Designing a minibinder against a bacterial SatD family protein

A methionine on one of the target's helices marks this site, with leucines nearby and charged residues and tyrosines around them. The target is a bacterial protein of the SatD family, possibly a single domain of it, and the binder is a 67-residue minibinder. All structures here are computed, and every change in binding is a model's judgment of a predicted interface, not a measurement.

Target sequence: MAQHYIVMADIVRSSVYDGDLLMPEFKKVVEECNQAYREKLLSPFTITLGDEFQGVADSLRSAVEAILFLEDRLLTVHPVFSLRYVLVYGAIDTPVNPEIAYGMAGHGLTAAREILAKKRRGRLRFQLNLPDHPYSQELQMLFRLLELLAGHWKQKDYVLIKELLANSSDMAVAALFEKTASQIWKRRKTLQIEEFTSVKELLIRTVDYCERDRHA

Starting binder: MSKKEKIKKIIEKKIEKLKANLLEILLNDSGIDNEDFEKFLKTFEKLFKLLLKSELKDDLDDDDDDD

Predicted complex (target, then binder):
């Protein structure tokens, strides 16, 4: 009966990593997200099968913001890894557990699990299934754009990229990396930082329009 | 029209419709100033070229990579 925003994710190609190095970082990132979104998650992101987690957000906006938080945080993990996400609007027939994302059942959870398990769709890092949501295709497209833009980034540049995303001053960033402001300006341009930021802003605006039009 | 040309046209039309819907959101956002709007417009054209290329490659490659 009750429809919820279900987030599931797993580590891309987890088997290629040393698990003793990977799993503590994965757990840390998930815990930091849960702390940042404590008031927005009806059920915290909970690691369920070693290299994957699931949880329930209180809204589309909260689900999207939590995913973007994780994406930003992943720029500073060691070893570097990526997540693949599924966001489903679907039924949870049992009470939602506010302490841990266990012991829940419903067609929405089954659907999210099935999408995450599919090999063919695993090439997409972001998969949205938002039945009867306006702009759901546009939201999917915007996430695809974020994936394409970030896909050109090299791991060696992630520390710089995080600073560029956080600070629009080329001089301030230049001081941190012992570069000239002109060098930082060129890096910001070639890394397409403005394009990435614009897509994130449009993504959030599109979410707000989706939520507003659903209630109209 | 060949099957590949028909698929390409369908993808292009879908992307143009999604683009139009997103541009409408930007135009109707009362909080956006002229500088931010011009920035989005320039970014939009670059990004939609990238997206179209990616979607055409994925759909055509999926036909070749399936089973």
């Amino acid at each position: 009966m009750a429809q919820h925003y279900i987030v599931m994710a797993d580590i891309v190609r987890s088997s290629v990593y040393d698990g003793d190095l990977l799993m503590p970082e994965f757990k840390k990132v998930v815990e930091e997200c849960n702390q940042a979104y404590r008031e927005k998650l009806l059920s915290p992101f909970t690691i369920t099968l070693g290299d994957e987690f699931q949880g329930v957000a209180d809204s589309l906006r909260s689900a999207v913001e939590a995913i973007l938080f994780l994406e930003d945080r992943l720029l500073t993990v060691h070893p570097v890894f990526s997540l693949r996400y599924v966001l489903v609007y679907g039924a949870i027939d049992t009470p939602v557990n506010p302490e841990i994302a266990y012991g829940m059942a419903g067609h929405g959870l089954t659907a999210a699990r099935e999408i995450l398990a599919k090999k063919r769709r695993g090439r997409l890092r972001f998969q949205l299934n938002l039945p009867d949501h306006p702009y759901s295709q546009e939201l999917q497209m915007l996430f695809r754009l974020l994936e394409l833009l970030a896909g050109h980034w090299k791991q060696k540049d992630y520390v710089l990229i995080k600073e560029l995303l956080a600070n629009s001053s080329d001089m301030a960033v230049a001081a941190l990396f012992e570069k000239t402001a002109s060098q930082i300006w060129k890096r910001r341009k070639t890394l397409q930082i403005e394009e990435f930021t614009s897509v994130k802003e449009l993504l959030i605006r599109t979410v707000d329009y989706c939520e507003r039009d659903r209630h109209a | 029209m060949s099957k590949k040309e028909k698929i390409k046209k369908i993808i292009e039309k879908k992307i143009e419709k999604l683009k139009a819907n997103l541009l409408e959101i930007l135009l109707n956002d009362s909080g956006i100033d002229n500088e931010d709007f011009e920035k989005f417009l320039k970014t939009f054209e670059k990004l939609f070229k990238l997206l179209l290329k990616s979607e055409l490659k994925d759909d055509l490659d999926d036909d070749d990579d399936d089973d």

The binder lays two helices across the site. From helix 1, Leu18 and Leu22 meet that methionine, Met141, while from helix 2, Phe44, Leu47 and Leu50 rest against the target's leucines. Each mutant is made from, and compared with, the best design so far, called the baseline.

1. D58Y replaces a helix 2 aspartate that forms a salt bridge with the target's Arg144. The mutant is predicted to match the baseline in affinity and is not kept. Tyr58 gives up the bridge and leans on the target's Arg123. The new contact may offset the loss, or the bridge may matter little because the binder's Glu55 also pairs with Arg144.

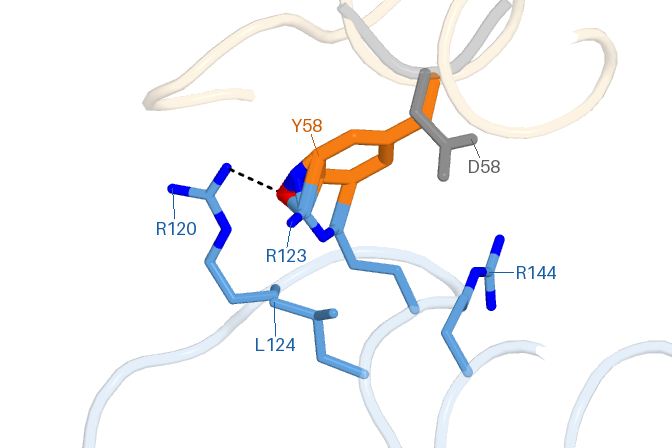
D58Y, with the old side chain in gray, the new one in orange and the target's Arg120, Arg123, Leu124 and Arg144 in blue. The close-ups each come from a single predicted structure, whose polar contacts are dashed; the discussion ignores those that don't recur across predictions.

2. D29E+L51I alters a loop aspartate paired with the target's Arg205 and a helix 2 leucine lying against its Met141 and Arg144. The model estimates that the pair greatly diminishes binding, and the baseline stays. The mutant cannot be placed reliably on the target, so there are no new contacts to read. The longer glutamate could misalign the salt bridge, or isoleucine, which branches next to the backbone, could fit poorly; the two effects cannot be separated.

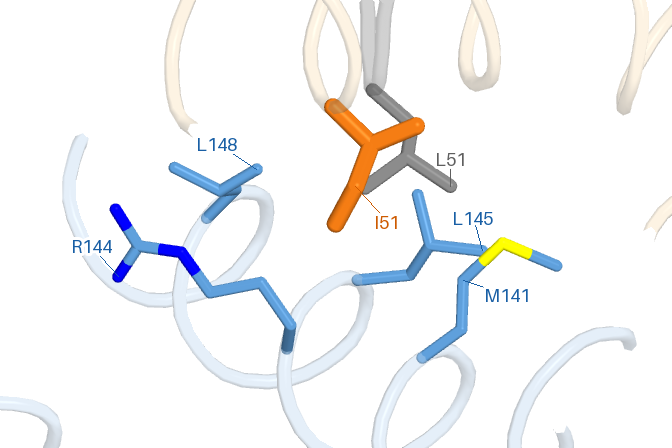
L51I beside the target's Met141, Arg144, Leu145 and Leu148.

3. D66E lengthens an aspartate in the binder's acidic tail that has no consistent contact with the target. Relative to the baseline, the predicted interaction is neither stronger nor weaker, and the substitution is dropped. Glu66 only grazes the target's Arg121. The charge is preserved, and the extra reach seems to add little.

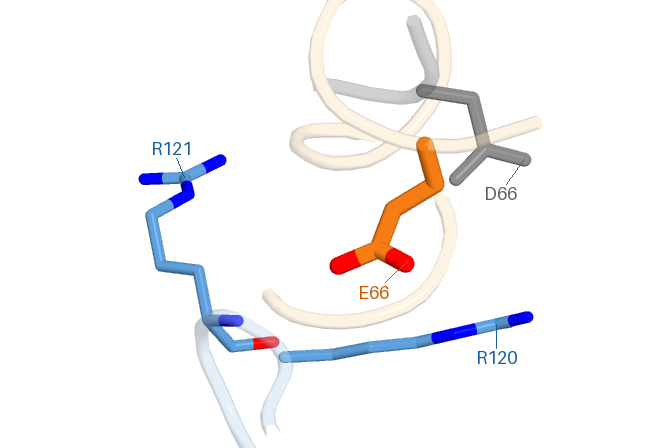
D66E with the target's Arg120 and Arg121.

4. L47I swaps in an isomer for the helix 2 leucine that sits against the target's Leu145, Leu149 and Glu195. In predicted binding, the advantage goes to the baseline by a wide margin. Ile47 keeps Leu145 and Glu195 but trades Leu149 for Val199. Since the two side chains are equal in size and similarly hydrophobic, shape is the likely cause: leucine branches farther from the backbone, which may suit both this patch and the binder's helix.

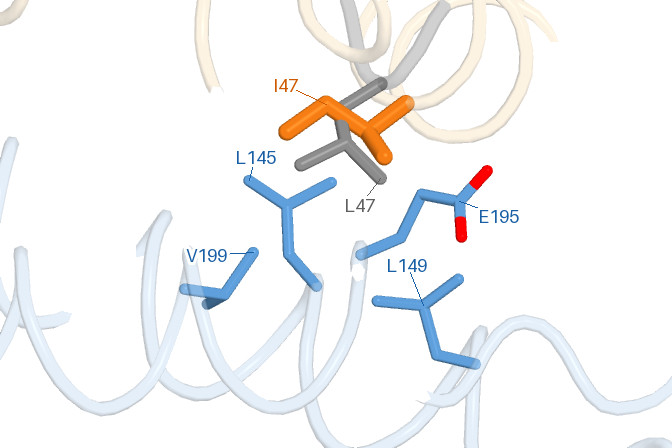
L47I among the target's Leu145, Leu149, Glu195 and Val199.

5. D66N turns the same tail aspartate, which has no settled partner, into an amide. The mutant is expected to lose affinity relative to the baseline and is set aside. Asn66 finds no lasting partner either, so contacts do not explain the loss. Given that glutamate is tolerated, the negative charge may help at a distance, perhaps through attraction to the target's Arg120 and Arg121.

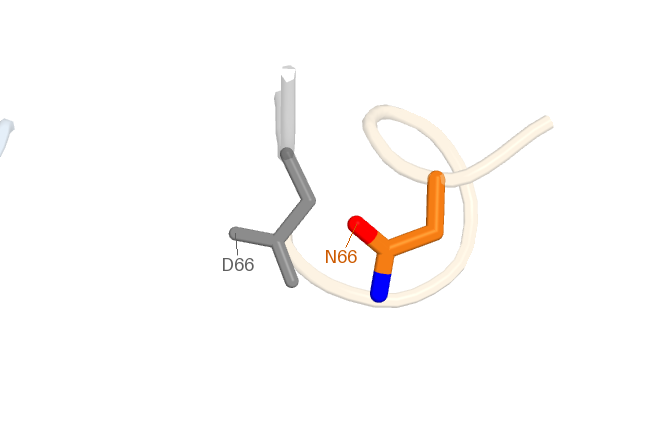
D66N, with the old binder laid onto the new pose and no target residue near enough to draw.

6. L18M+F44W changes a helix 1 leucine touching the target's Gln137, Glu138 and Met141, and a helix 2 phenylalanine touching its Leu202. The model estimates essentially no change in binding, so neither is carried forward. Met18 keeps the same neighbors, while Trp44 spreads across Leu142, Leu145, Val199 and Leu202 and hydrogen bonds to Ser198. However, the binder's Asp29 no longer rests against Arg205, nor its Phe40 against Ser198. The larger ring may gain contact at its neighbors' expense.

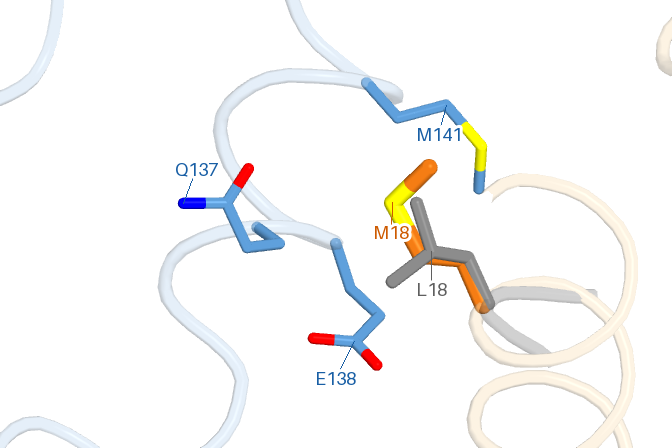
L18M next to the target's Gln137, Glu138 and Met141.

7. I25N puts a polar side chain in place of a helix 1 isoleucine that contacts the target's Tyr135, Thr206 and Tyr209. The predicted interaction becomes much stronger, and this mutant is the new baseline. Asn25 stays against both tyrosines and hydrogen bonds to Tyr135. The binder's Asp29 now touches and hydrogen bonds to Tyr209, and its Lys39 forms a salt bridge with Glu201. In exchange, the backbone of Asn28 loses its hydrogen bond to Tyr209, and Leu22 leaves Met141 and Leu202. Tyrosine offers a hydroxyl as well as a ring, so a small amide probably suits this edge better than a purely hydrophobic group and lets nearby polar pairs settle.

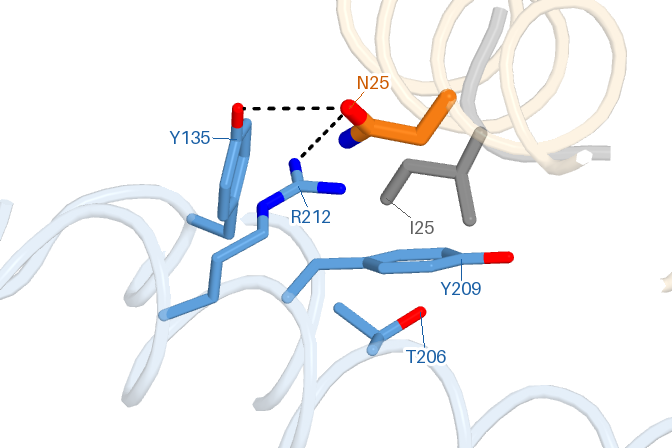
I25N with the target's Tyr135, Thr206, Tyr209 and Arg212.

8. F40L+D64A shrinks a helix 2 phenylalanine that covers the target's Ser198, Glu201 and Leu202, and neutralizes an aspartate with no regular target contact. Set against the baseline, the mutant falls far behind in predicted binding and is discarded. Leu40 retains Ser198 and Leu202 but no longer reaches Glu201, and Ala64 stays clear of the target. Losing the broad ring is the more visible explanation, although the lost charge could also contribute.

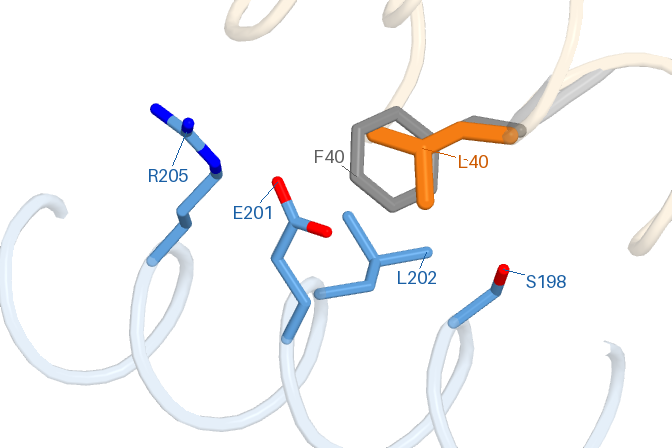
F40L against the target's Ser198, Glu201, Leu202 and Arg205.

9. L22T+T43D replaces a helix 1 leucine contacting the target's Glu138, Leu142 and Thr206, and a helix 2 threonine contacting its Glu195 and Ser198. A large loss in affinity is predicted, and the baseline stands. The binder shifts on the target, Thr22 merely brushes Glu138, Met141 and Leu202, and the binder's Lys46 no longer lies against Glu195. Asp43 hydrogen bonds to Ser198 but brings its negative charge close to Glu195. Reduced hydrophobic contact and charge repulsion are both plausible causes.

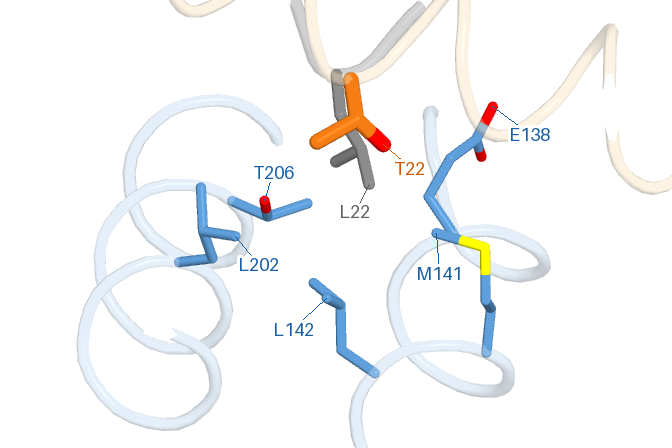
L22T with the target's Glu138, Met141, Leu142, Leu202 and Thr206.

10. K19F+D64P changes a helix 1 lysine that just skims the target's Met141, along with the non-contacting Asp64. The model finds binding about unchanged, and the pair is not adopted. Phe19 settles against Met141, as does the binder's Leu22, while Pro64 makes no steady contact. On helix 2, Leu47 moves from Leu149 to Val199, and Leu50 from His152 to Leu149, so the packing seems rearranged more than improved. Position 64 apparently can do without its charge, which points toward F40L in mutant 8. Leu47 also makes the same exchange of partners as Ile47 in mutant 4, so that exchange alone is unlikely to explain the earlier loss.

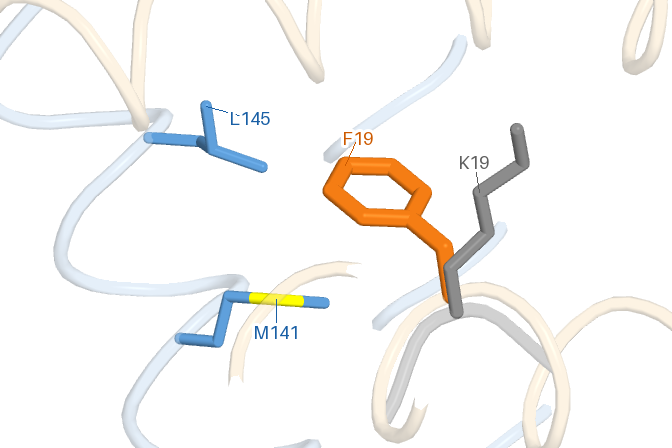
K19F near the target's Met141 and Leu145.

11. D36E extends a helix 2 aspartate that has no stable contact with the target. The modelled interaction is about as strong as the baseline's, and the substitution is left behind. Glu36 does reach the target's Arg205 to form a salt bridge. Such pairs often gain little when exposed to water, and this arginine already has a partner in the binder's Asp29.

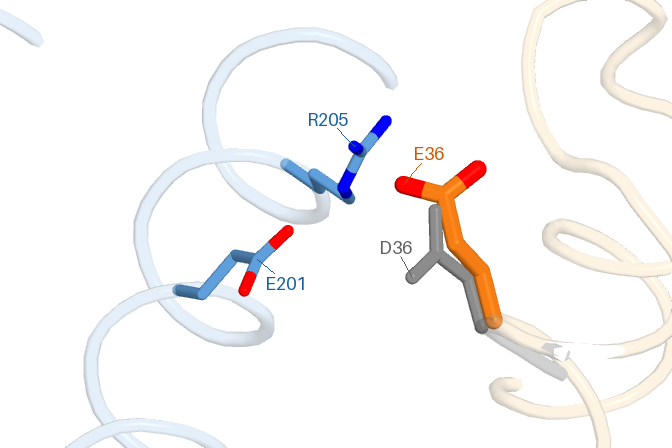
D36E with the target's Glu201 and Arg205.

12. I15T makes a helix 1 isoleucine, only lightly in touch with the target's Met141, smaller and more polar. The comparison of predicted binding strongly favors the baseline, which is retained. Thr15 has no steady target contact. Elsewhere, the binder's Leu22 gains Met141 and Leu51 gains Arg144, while Lys46 slips off Glu195 and Leu50 off His152. These changes hardly account for so large a drop. One possibility is that a sizeable hydrophobic residue here holds the binder's own helices in position.

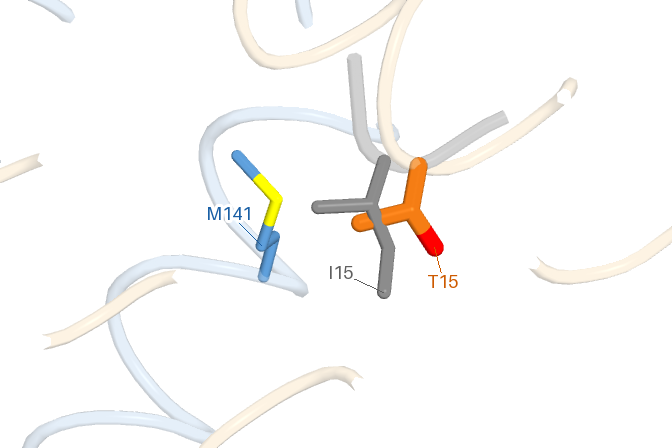
I15T and the target's Met141.

13. L22I+S54A changes the helix 1 leucine that meets the target's Glu138, Leu142 and Thr206, and a helix 2 serine that hydrogen bonds to Arg144 and touches Leu148. The mutant is predicted to gain affinity and becomes the baseline, with both substitutions joining I25N. Ile22 keeps Glu138 and Leu142 but not Thr206, Ala54 keeps Leu148 without the hydrogen bond, and the binder's Phe44 gains Leu142. Alanine favors helices and suits a leucine neighbor, while isoleucine, unlike the threonine of mutant 9, preserves hydrophobic bulk at position 22. Either substitution, or both, could be responsible.

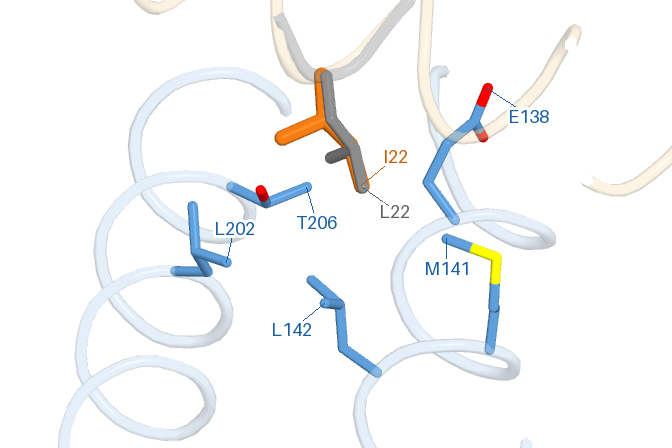
L22I among the target's Glu138, Met141, Leu142, Leu202 and Thr206.

14. T43V removes the hydroxyl from a helix 2 threonine that touches and hydrogen bonds to the target's Ser198. The model estimates about the same binding, so threonine stays. Valine, nearly identical in shape, remains against Ser198 without the hydrogen bond. That bond appears dispensable, and together with mutant 9 this suggests that a small, uncharged side chain is enough here.

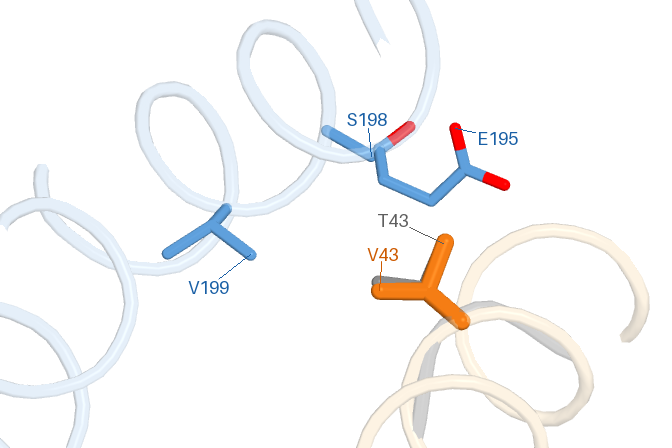
T43V beside the target's Glu195, Ser198 and Val199.

15. I15L+L18Y alters two helix 1 residues, the isoleucine at the fringe of the target's Met141 and the leucine against Gln137, Glu138 and Met141. The predicted interaction is no stronger or weaker than the baseline's, and neither substitution is kept. Leu15 makes fuller contact with Met141, and Tyr18 has the same partners as the leucine it replaces. This fits a need for hydrophobic bulk at position 15, which threonine lacks, and some freedom of shape at position 18.

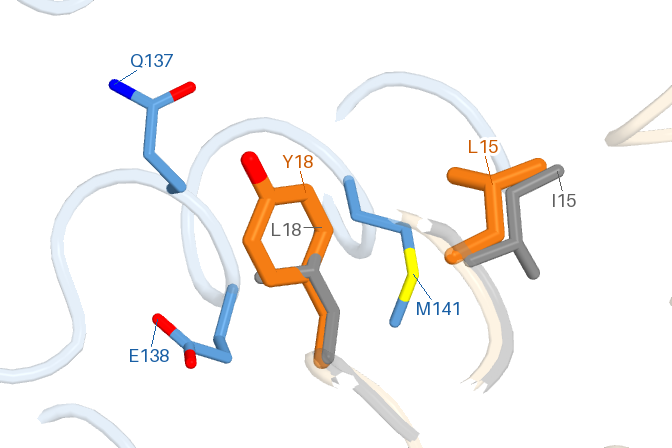
I15L+L18Y with the target's Gln137, Glu138 and Met141.

16. L18Y+F40Y again replaces the leucine on the target's Gln137, Glu138 and Met141, and adds a hydroxyl to the phenylalanine spanning its Ser198, Glu201, Leu202 and Arg205. In predicted binding, the baseline comes out far ahead and remains in place. The model gives no trustworthy placement for the mutant, so its contacts are unknown. Because Tyr18 is tolerated in mutant 15, albeit alongside Leu15, suspicion falls on Tyr40, whose hydroxyl may be crowded or buried without a partner.

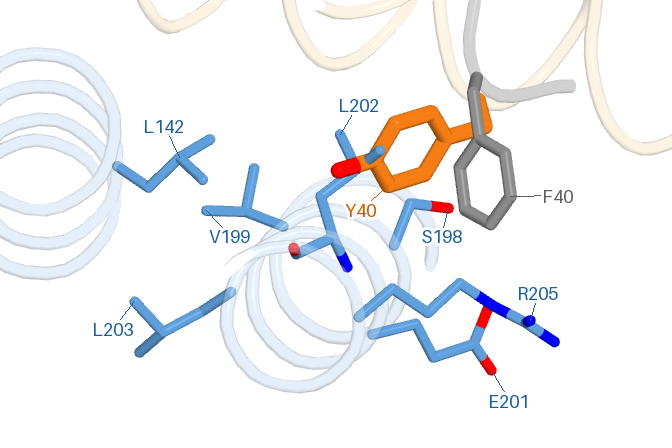
F40Y laid onto the earlier design's pose, with target residues including Ser198, Val199, Glu201, Leu202 and Arg205.

The best design overall is mutant 13, which carries L22I+I25N+S54A. It is predicted to bind far better than the starting binder, and its interface is modelled with confidence.

Final binder: MSKKEKIKKIIEKKIEKLKANILENLLNDSGIDNEDFEKFLKTFEKLFKLLLKAELKDDLDDDDDDD

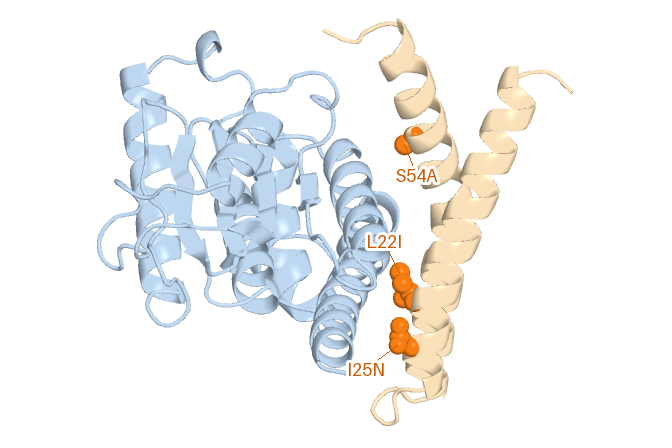
The final complex, with the target in pale blue, the binder in pale orange and the side chains that differ from the start as orange spheres.

The predictions favor a closely fitted hydrophobic center. The binder's Ile22, Phe44, Leu47, Leu50, Leu51 and Ala54 cover the target's Met141, Leu142, Leu145, Leu148, Leu149 and Leu202. Position 47 prefers leucine to isoleucine, and position 40 appears to want phenylalanine against Leu202 and its polar neighbors. Position 15 does well with isoleucine or leucine despite its modest contact, while position 18 seems to accept several large side chains.

At the edge, the predictions favor polar residues, above all asparagine at position 25, which in the final design hydrogen bonds to the target's Tyr135 and Arg212. The binder's Asp29 pairs with Arg205 and Tyr209, Lys39 with Glu201, Lys46 with Glu195, and Glu55 and Asp58 with Arg144. Position 43 suits a small neutral residue and position 66 an acidic one. An extra salt bridge from position 36, or larger rings at 19 and 44, bring no predicted gain in the mutants tried.

The single substitutions that the predictions argue against are I15T, L47I and, less strongly, D66N. Leucine or tyrosine at 40, threonine at 22, aspartate at 43 near the target's Glu195, and D29E+L51I are also best avoided, though their predicted losses come only from double mutants.